# Reshaping a nanobody against a SnoaL-like protein

A methionine on a strand of the target, a SnoaL-like domain-containing protein, offers a greasy foothold in an otherwise largely acidic site spanning strand and helix.

Target sequence: MNTTESVLDHHLETFAEQDLTGVMEDYTDGSVVVTNMGTFRGREEIEGLFEDLFAEFADPEATITMDEQLTEGEFGYIIWHAETPENVYEFATDTFYIPDEIIEFQTFAGKVSPKD

Starting nanobody: QVQLVESGGGLVQAGGSLRLSCAASGRTSSVRAMGWYRQAPGKQRELVAAIRRSGRTNYGDFVKGRFTISRGNAKNTVYLQMNSLSVEDTAVYYCAASRVLLKPGEKYTVSHMDYWGQGTQVTVSS

Modelled complex:
Amino acid sequence: MNTTESVLDHHLETFAEQDLTGVMEDYTDGSVVVTNMGTFRGREEIEGLFEDLFAEFADPEATITMDEQLTEGEFGYIIWHAETPENVYEFATDTFYIPDEIIEFQTFAGKVSPKD
Amino acid sequence: QVQLVESGGGLVQAGGSLRLSCAASGRTSSVRAMGWYRQAPGKQRELVAAIRRSGRTNYGDFVKGRFTISRGNAKNTVYLQMNSLSVEDTAVYYCAASRVLLKPGEKYTVSHMDYWGQGTQVTVSS
């Protein structure tokens, strides 16, 4: 098991637990997360992003289904979909650059439809 | 798609042991958990054991330490070691796989499973 695959597995497991401390272990002040909703730079902004996501995904009715999980060299790639009481995540993808034990750069793009 | 093939079923005397194997093939990279479920005639399919990609395991309450789920070295094969078998363990045993990323404190249910094998019969004689 390579370091990139280990970090990706850790990221997904800590997300599933809504473990803010755990998920933030994989980011530094140099980390950048670019999304179709905005760019989050450094630990404080990224932590804010996960605080909001965890508030939504902590609901017992929330489900996450992984459609793809791949690693290629130092890059991780996932495709997933999800449903929460508030939203349907019809299609989502993340790409991760993990050159060491740290997520240095990550993208997220998703089609998210409110359930109102 | 993911295909699951079970083996190792058969006839065994009460008190005996069997080891079931399940080999997964196809698009297995998205699989978050694999497991074993069983169904006796006239009963609903019920959890026997599940193992997650992380290695965490869950067992049905009736197992009471008699069965052990494990993964092969290649991670695409799961095993169910069944010890101290009784007549109540007679059932068709199904391998199953899930793409659901489930919270650590929860157990995989039948509705979480995306893929199923054809089943292997286990018959325990008294």

All structures here are computed, and each binding verdict is a prediction from the modelled interface, not a measurement. Numbering runs sequentially along each chain, without an antibody scheme. Every substitution is made in the incumbent, the best binder so far.

## Round 1

Q: Binder Arg53 in CDR2 forms salt bridges with target Glu5 and Asp9. Binder Leu101 in CDR3 rests against target Ala16 and Ile64, pairing backbones with the latter. What do p.Arg53Asn and p.Leu101Tyr do?

A: Computed binding goes down sharply, and the starting design stays. No reliable pose emerges. Lost charge pairing or aromatic crowding could be responsible.

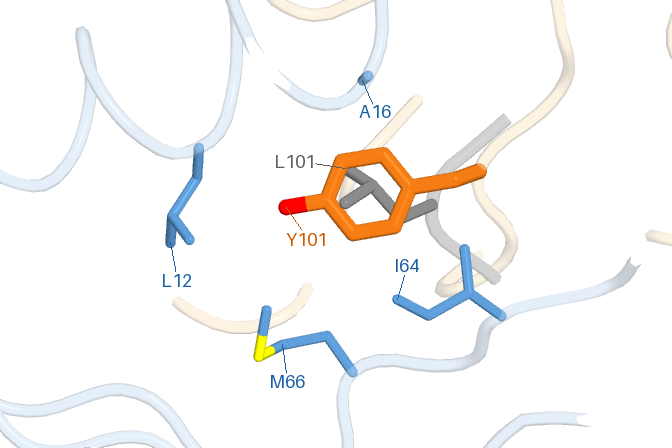
The p.Leu101Tyr site, with the old side chain gray, the new one orange, and target Leu12, Ala16, Ile64 and Met66 blue. The close-ups each come from a single predicted structure, whose polar contacts are dashed; the discussion ignores those that don't recur across predictions.

## Round 2

Q: Binder Lys103 in CDR3 hydrogen-bonds to the target's Phe57 backbone. What happens when p.Lys103Arg accompanies p.Arg53Ser, which replaces the partner of target Glu5 and Asp9?

A: The pair is predicted to bind worse and is dropped. Its placement is uncertain. Serine cannot form arginine's salt bridges, but either substitution could be at fault.

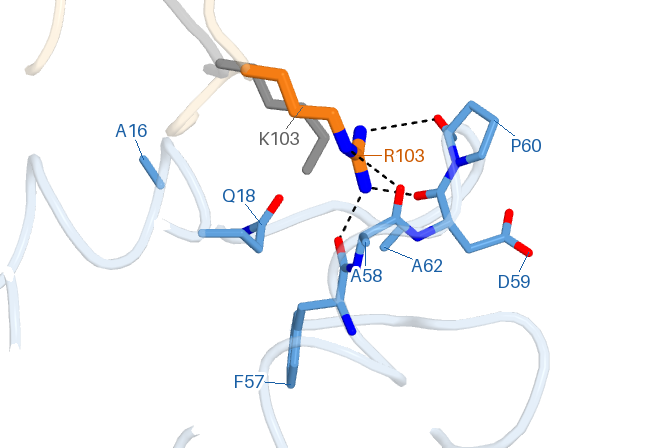
The p.Lys103Arg site, with target Phe57, Ala58 and Asp59.

## Round 3

Q: Binder Arg27 in CDR1 makes a salt bridge with target Glu68, while binder Lys103 reaches the target's Phe57 backbone. How do p.Arg27His and p.Lys103Gly fare?

A: This variant is expected to be a stronger binder, and both substitutions carry forward. His27 hydrogen-bonds to target Glu68 and the Asp67 backbone, while Gly103 only grazes the helix. Binder Ser29 gains backbone pairing with target Gln69, and binder Ser54 bonds to target Glu13, although binder Arg56 loses its bridge to target Glu17. Glycine may let CDR3 settle, but this round cannot apportion credit.

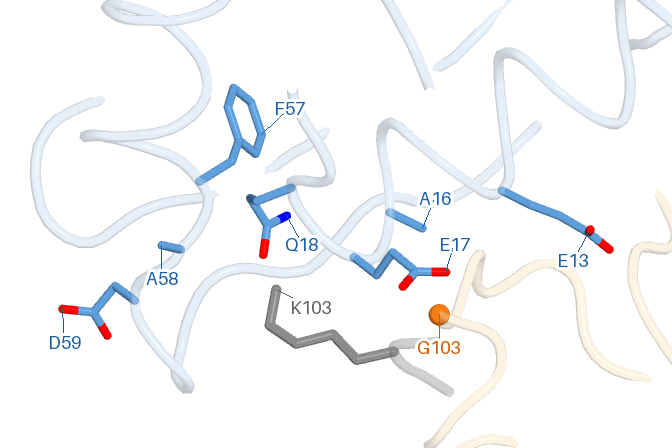
The p.Lys103Gly site, with target Glu13, Ala16, Glu17 and Phe57.

## Round 4

Q: Binder Arg99 in CDR3 lies against target Thr65, pairs backbones with Met66 and forms a salt bridge with Asp67. What follows from p.Arg99Leu?

A: Computed binding is about level, so arginine stays. Leucine keeps the packing and backbone bond without the salt bridge. That charge pair seems dispensable, though new contacts from binder Ser30 may compensate.

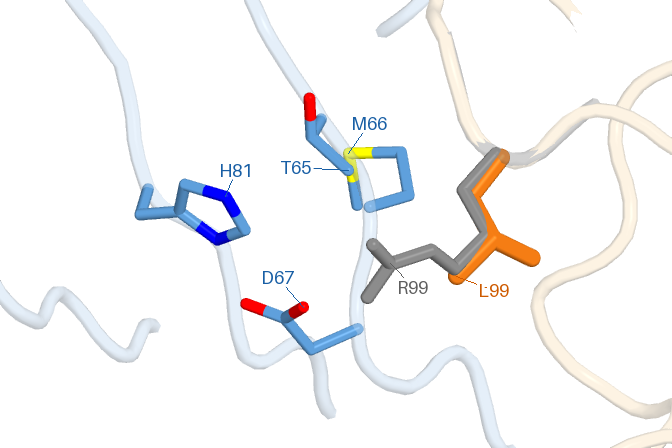
The p.Arg99Leu site, with target Thr65, Met66 and Asp67.

## Round 5

Q: Binder Arg32 in CDR1 touches target Met66 and hydrogen-bonds to Gln69. What does p.Arg32Lys do?

A: The variant is predicted to bind about as well, and the incumbent stands. Lysine keeps both contacts and gains a salt bridge to target Asp9 as binder Arg53 loses its own. The exchange plausibly cancels out.

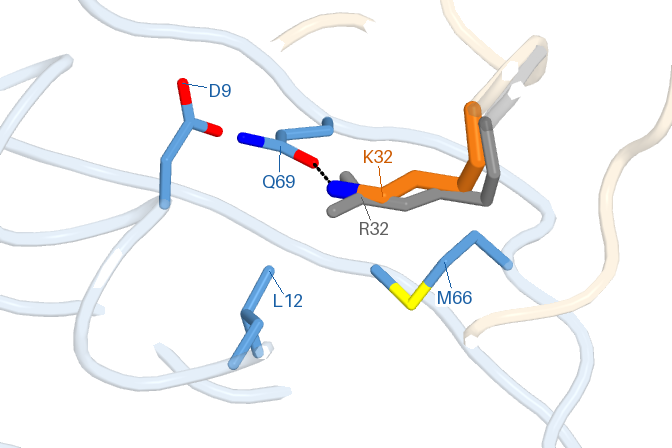
The p.Arg32Lys site, with target Asp9, Met66 and Gln69.

## Round 6

Q: Binder Leu101 now nestles among target Leu12, Ala16, Ile64 and Met66, while its neighbour Leu102 skims target Ala16. What comes of p.Leu101Glu with p.Leu102Glu?

A: A far weaker binder is expected, and neither is kept. The complex has no dependable arrangement. Carboxylates probably suit neither the nonpolar patch, where they must shed water, nor its acidic surroundings.

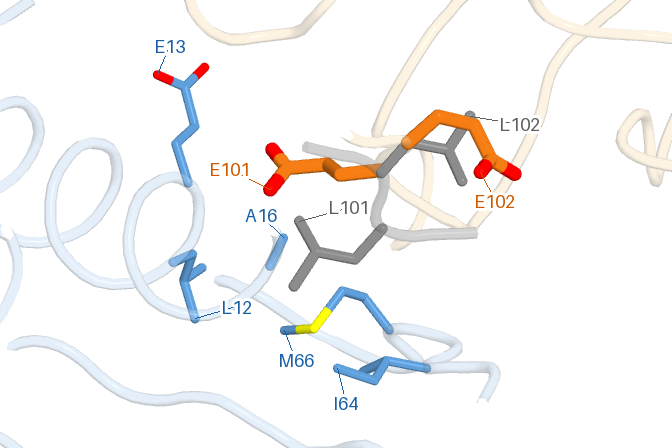
The p.Leu101Glu and p.Leu102Glu variant overlaid on the earlier pose, with target Leu12, Ala16, Ile64 and Met66.

## Round 7

Q: Binder Arg99 engages target Thr65, Met66 and Asp67, and binder Gly103 lightly brushes the helix. How does p.Arg99Val with p.Gly103Val compare?

A: Computed binding goes down, leaving the incumbent in place. Val99 keeps only the backbone bond to target Met66, and Val103 scarcely reaches target Ala62. Since leucine tolerates losing the salt bridge, lost Thr65 packing or lost glycine flexibility is the likelier cause.

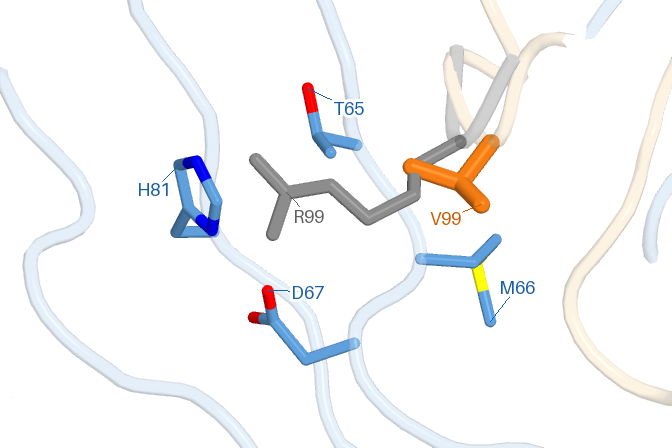
The p.Arg99Val site, with target Thr65, Met66 and Asp67.

## Round 8

Q: Binder Pro104 in CDR3 sits against target Glu13 and Glu17. What is the effect of p.Pro104Leu?

A: The design is predicted to bind better and becomes the incumbent. Leu104 still leans on target Glu13, and the backbones of binder Leu104 and Gly105 now hydrogen-bond to target Glu17. Proline lacks an amide hydrogen and constrains the chain, so replacing it probably lets the loop offer donors to the carboxylate.

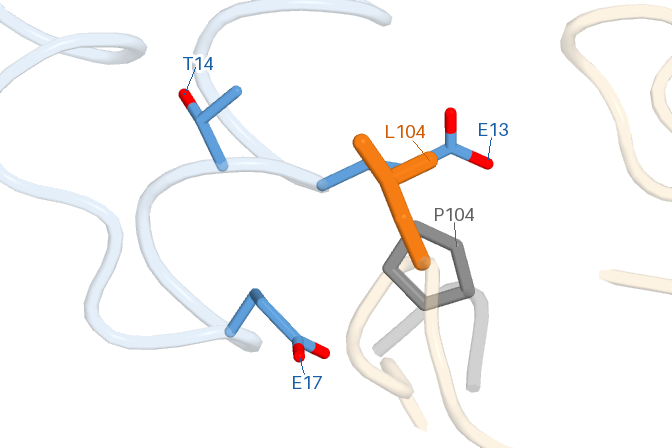
The p.Pro104Leu site, with target Glu13, Thr14 and Glu17.

## Round 9

Q: Binder Leu101 contacts target Leu12, Ala16, Ile64 and Met66. How does p.Leu101Phe fare?

A: It is predicted to bind far worse, so leucine remains. No trustworthy pose is found. Phenylalanine is also hydrophobic, which suggests that size and shape matter here, consistent with the tyrosine variant in round 1.

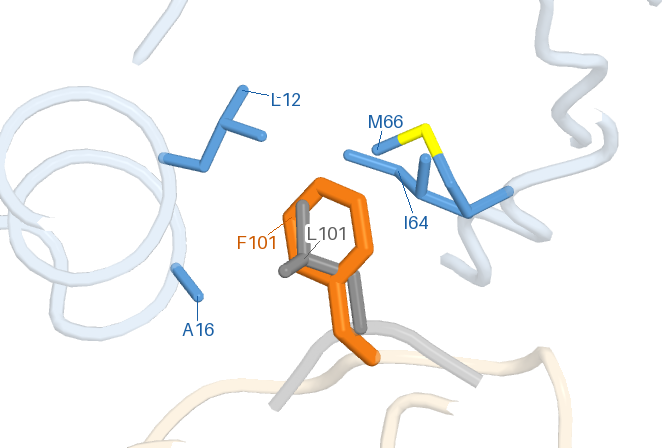
The p.Leu101Phe site, with target Leu12, Ala16, Ile64 and Met66.

## Round 10

Q: Binder Arg53 now lies along target Gln69 and hydrogen-bonds to it, while binder Gly103 hardly meets the helix. What do p.Arg53Asn and p.Gly103Ile bring?

A: The result is expected to be a weaker binder and is set aside. The pose shifts, with Asn53 only grazing target Glu13 and Ile103 pressing against target Ala16 and Gln18. Binder Leu101 loses target Met66, and binder Ser29 loses its backbone pairing. The new packing apparently fails to repay these losses, whichever substitution causes them.

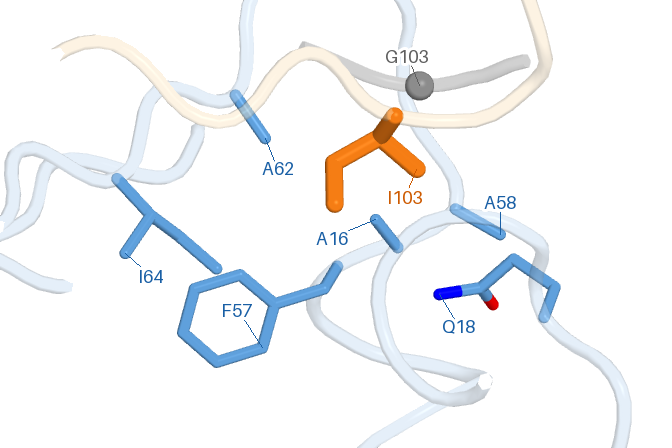
The p.Gly103Ile site, with the old binder overlaid on the new pose beside target Ala16, Gln18 and Phe57.

## Round 11

Q: Binder Arg53 holds target Gln69, and binder Leu101 occupies the nonpolar patch. What happens with p.Arg53Glu and p.Leu101Lys?

A: Computed binding drops steeply, and both are discarded. The nanobody sits differently, with Glu53 lacking a stable partner and Lys101 just brushing the target's Asp100 and Glu101. An acid facing an acidic surface and a charge in the greasy patch could each disfavour the earlier pose.

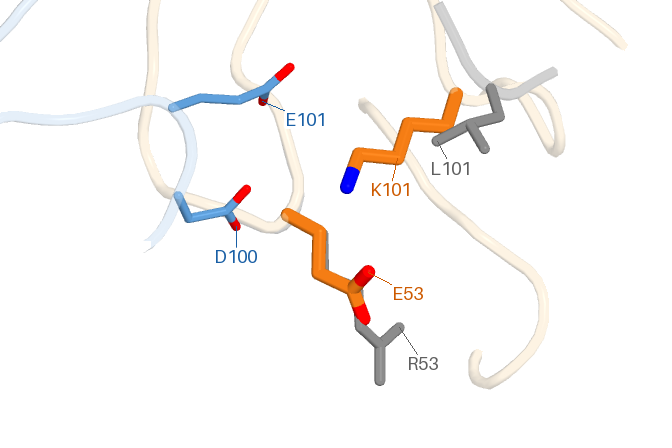
The p.Leu101Lys and p.Arg53Glu sites, with the old binder overlaid on the new pose beside target Asp100 and Glu101.

## Round 12

Q: Binder Arg32 still touches target Met66 and bonds to Gln69. What does p.Arg32Gln do?

A: Computed binding goes up, and Gln32 joins the incumbent. Glutamine makes the same contacts, so they do not explain the gain. A shorter, neutral side chain may be cheaper to bury beside methionine than arginine or lysine.

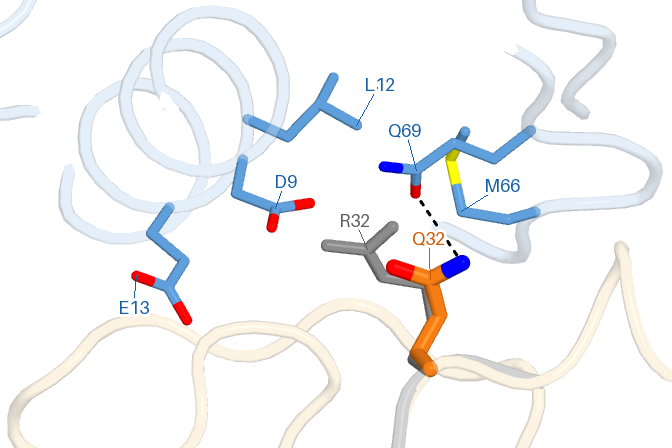
The p.Arg32Gln site, with target Leu12, Met66 and Gln69.

## Round 13

Q: Binder Ser30 in CDR1 touches target Asp67. Binder Leu104 rests on target Glu13 and bonds through its backbone to Glu17. How do p.Ser30Arg and p.Leu104Asp compare?

A: Together they are predicted to bind worse, and neither advances. Arg30 adds a hydrogen bond to the target's Asp67 backbone. Asp104 keeps its backbone bond but puts negative charge beside target Glu17. Binder Gly105 loses its bond to that glutamate, and binder Arg52 its salt bridge with target Glu13. Repulsion is a plausible cause, though not isolated.

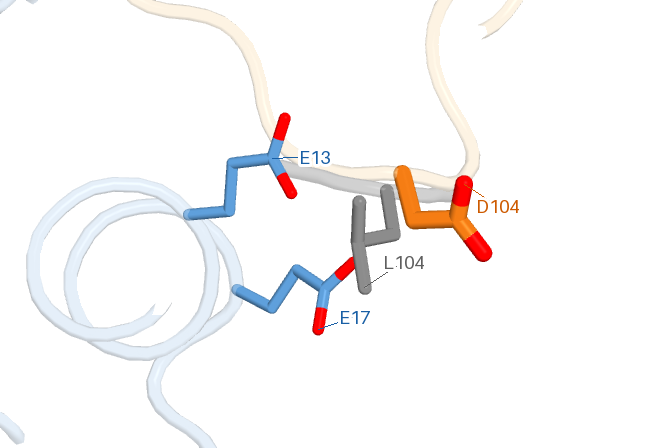
The p.Leu104Asp site, with target Glu13 and Glu17.

## Round 14

Q: Binder Arg53 hydrogen-bonds to both the side chain and backbone of target Gln69, while binder Leu102 skims target Ala16. What follows from p.Arg53Leu and p.Leu102Thr?

A: The variant is expected to be a much weaker binder, so the incumbent holds. Leu53 touches target Gln69 without those bonds, Thr102 remains marginal, and binder Arg52 loses its bridge to target Glu13. The lost polar contacts point toward position 53, although threonine could also disturb CDR3.

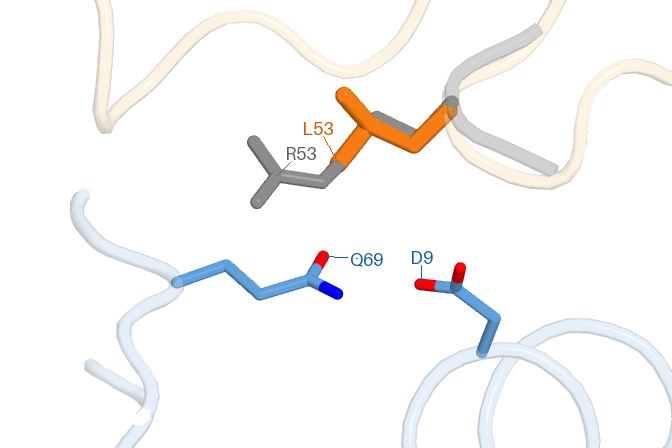
The p.Arg53Leu site, with target Asp9 and Gln69.

## Round 15

Q: Binder Gly105 in CDR3 bonds through its backbone to target Glu17. What is the effect of p.Gly105Lys?

A: Computed binding goes down, and glycine stays. Lys105 finds no lasting partner, and binder Leu104 loses its hold on target Glu13 and Glu17. New salt bridges from binder Arg53 and Arg56 do not make up for this. The loop's shape probably depends on glycine's backbone freedom.

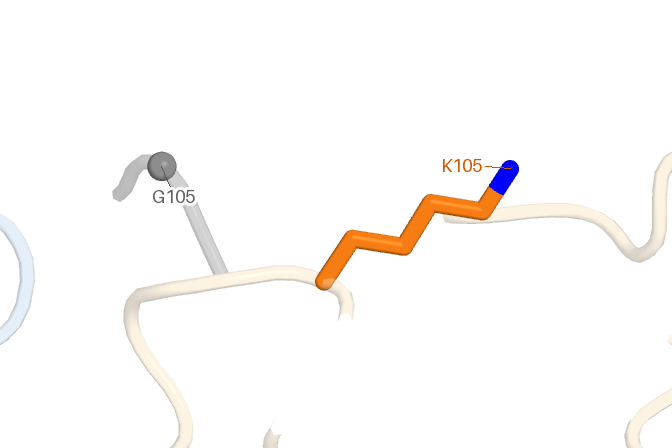
The p.Gly105Lys site, with the old binder overlaid on the new pose.

## Round 16

Q: Binder His27 hydrogen-bonds to target Glu68. What does the reversion p.His27Arg do?

A: Predicted binding is essentially unchanged, and histidine is retained. Arginine restores the salt bridge to target Glu68, so either interaction seems adequate. This hints that Gly103 drives the gain in round 3, though the background has since changed.

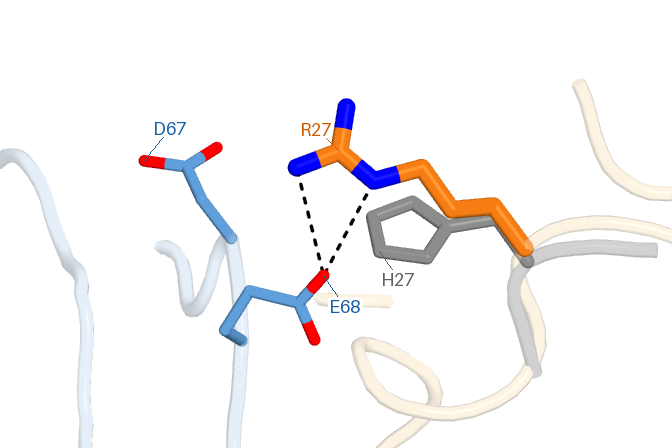
The p.His27Arg site, with target Asp67 and Glu68.

## Round 17

Q: Binder Arg99 lines target Thr65, Met66 and Asp67, and binder Gly105 bonds to target Glu17. How do p.Arg99Asn and p.Gly105Ser fare?

A: This pair is predicted to bind worse and is left behind. Asn99 retains only the backbone pairing, Ser105 makes no consistent contact, and binder Leu104 slips off target Glu13. The losses echo those with Val99 and Lys105, so both substitutions may contribute.

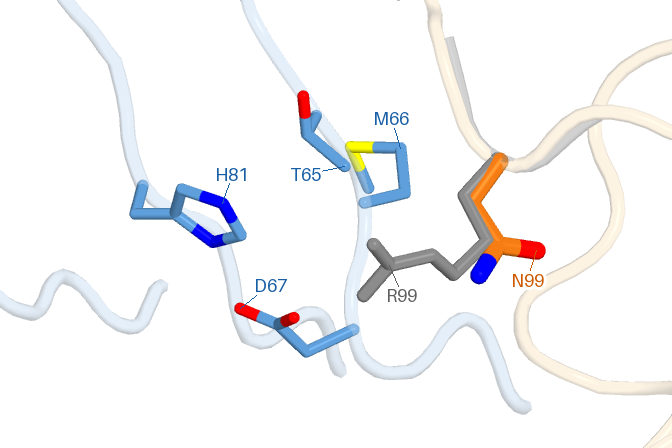
The p.Arg99Asn site, with target Thr65, Met66 and Asp67.

## Round 18

Q: Binder Ser29 in CDR1 hydrogen-bonds to target Glu68, pairs backbones with Gln69 and touches Leu70. What comes of p.Ser29Thr?

A: A comparable binder is expected, and serine stays. Threonine preserves these contacts, presumably because it keeps the hydroxyl and has room for its methyl group.

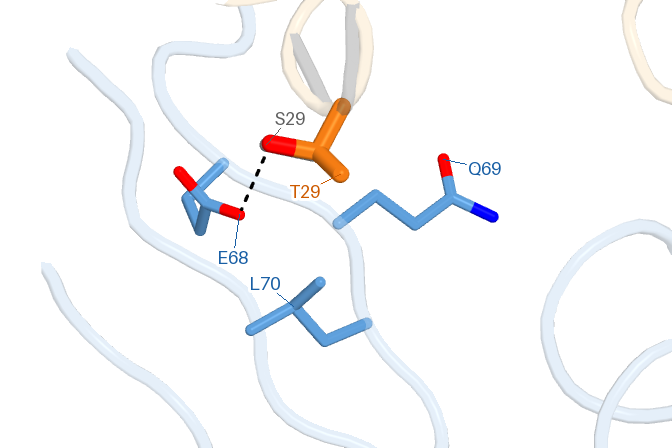
The p.Ser29Thr site, with target Glu68, Gln69 and Leu70.

## What the target wants

The best design is the incumbent from round 12, carrying p.Arg27His, p.Arg32Gln, p.Lys103Gly and p.Pro104Leu. It is predicted to bind far better than the start, with a confidently modelled interface.

Final nanobody: QVQLVESGGGLVQAGGSLRLSCAASGHTSSVQAMGWYRQAPGKQRELVAAIRRSGRTNYGDFVKGRFTISRGNAKNTVYLQMNSLSVEDTAVYYCAASRVLLGLGEKYTVSHMDYWGQGTQVTVSS

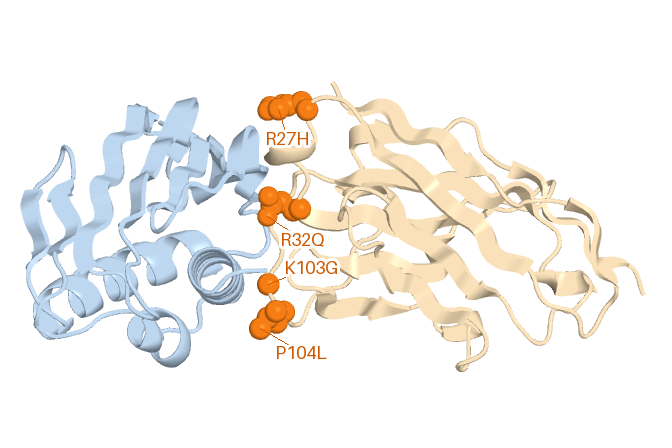
The whole final complex, with the target pale blue, the binder pale orange and side chains that differ from the start as orange spheres.

The predictions favor leucine at binder position 101, seated among target Leu12, Ala16, Ile64 and Met66. Binder positions 29, 99 and 101 pair backbones with the target strand. Along it, position 99 accepts arginine or leucine, both of which reach target Thr65. Position 32 does best with neutral glutamine, while 27 accepts histidine or arginine and 29 serine or threonine.

Near the helix, the predictions favor glycines at binder positions 103 and 105 flanking Leu104, a loop that presents its backbone to target Glu17. They also support keeping binder Arg53 against target Gln69, although it is never changed alone. Binder Arg52 and Ser54 engage target Glu13, and framework Lys75 pairs with target Glu5, but these positions are untested.

The choices to avoid are aromatic rings at binder position 101 and lysine at 105. Paired substitutions also argue against charge at 101, bulk at 103, acid at 104 and serine at 105. Even on this acidic surface, an added salt bridge does not reliably raise computed binding, and close fit and backbone hydrogen bonds appear to matter more.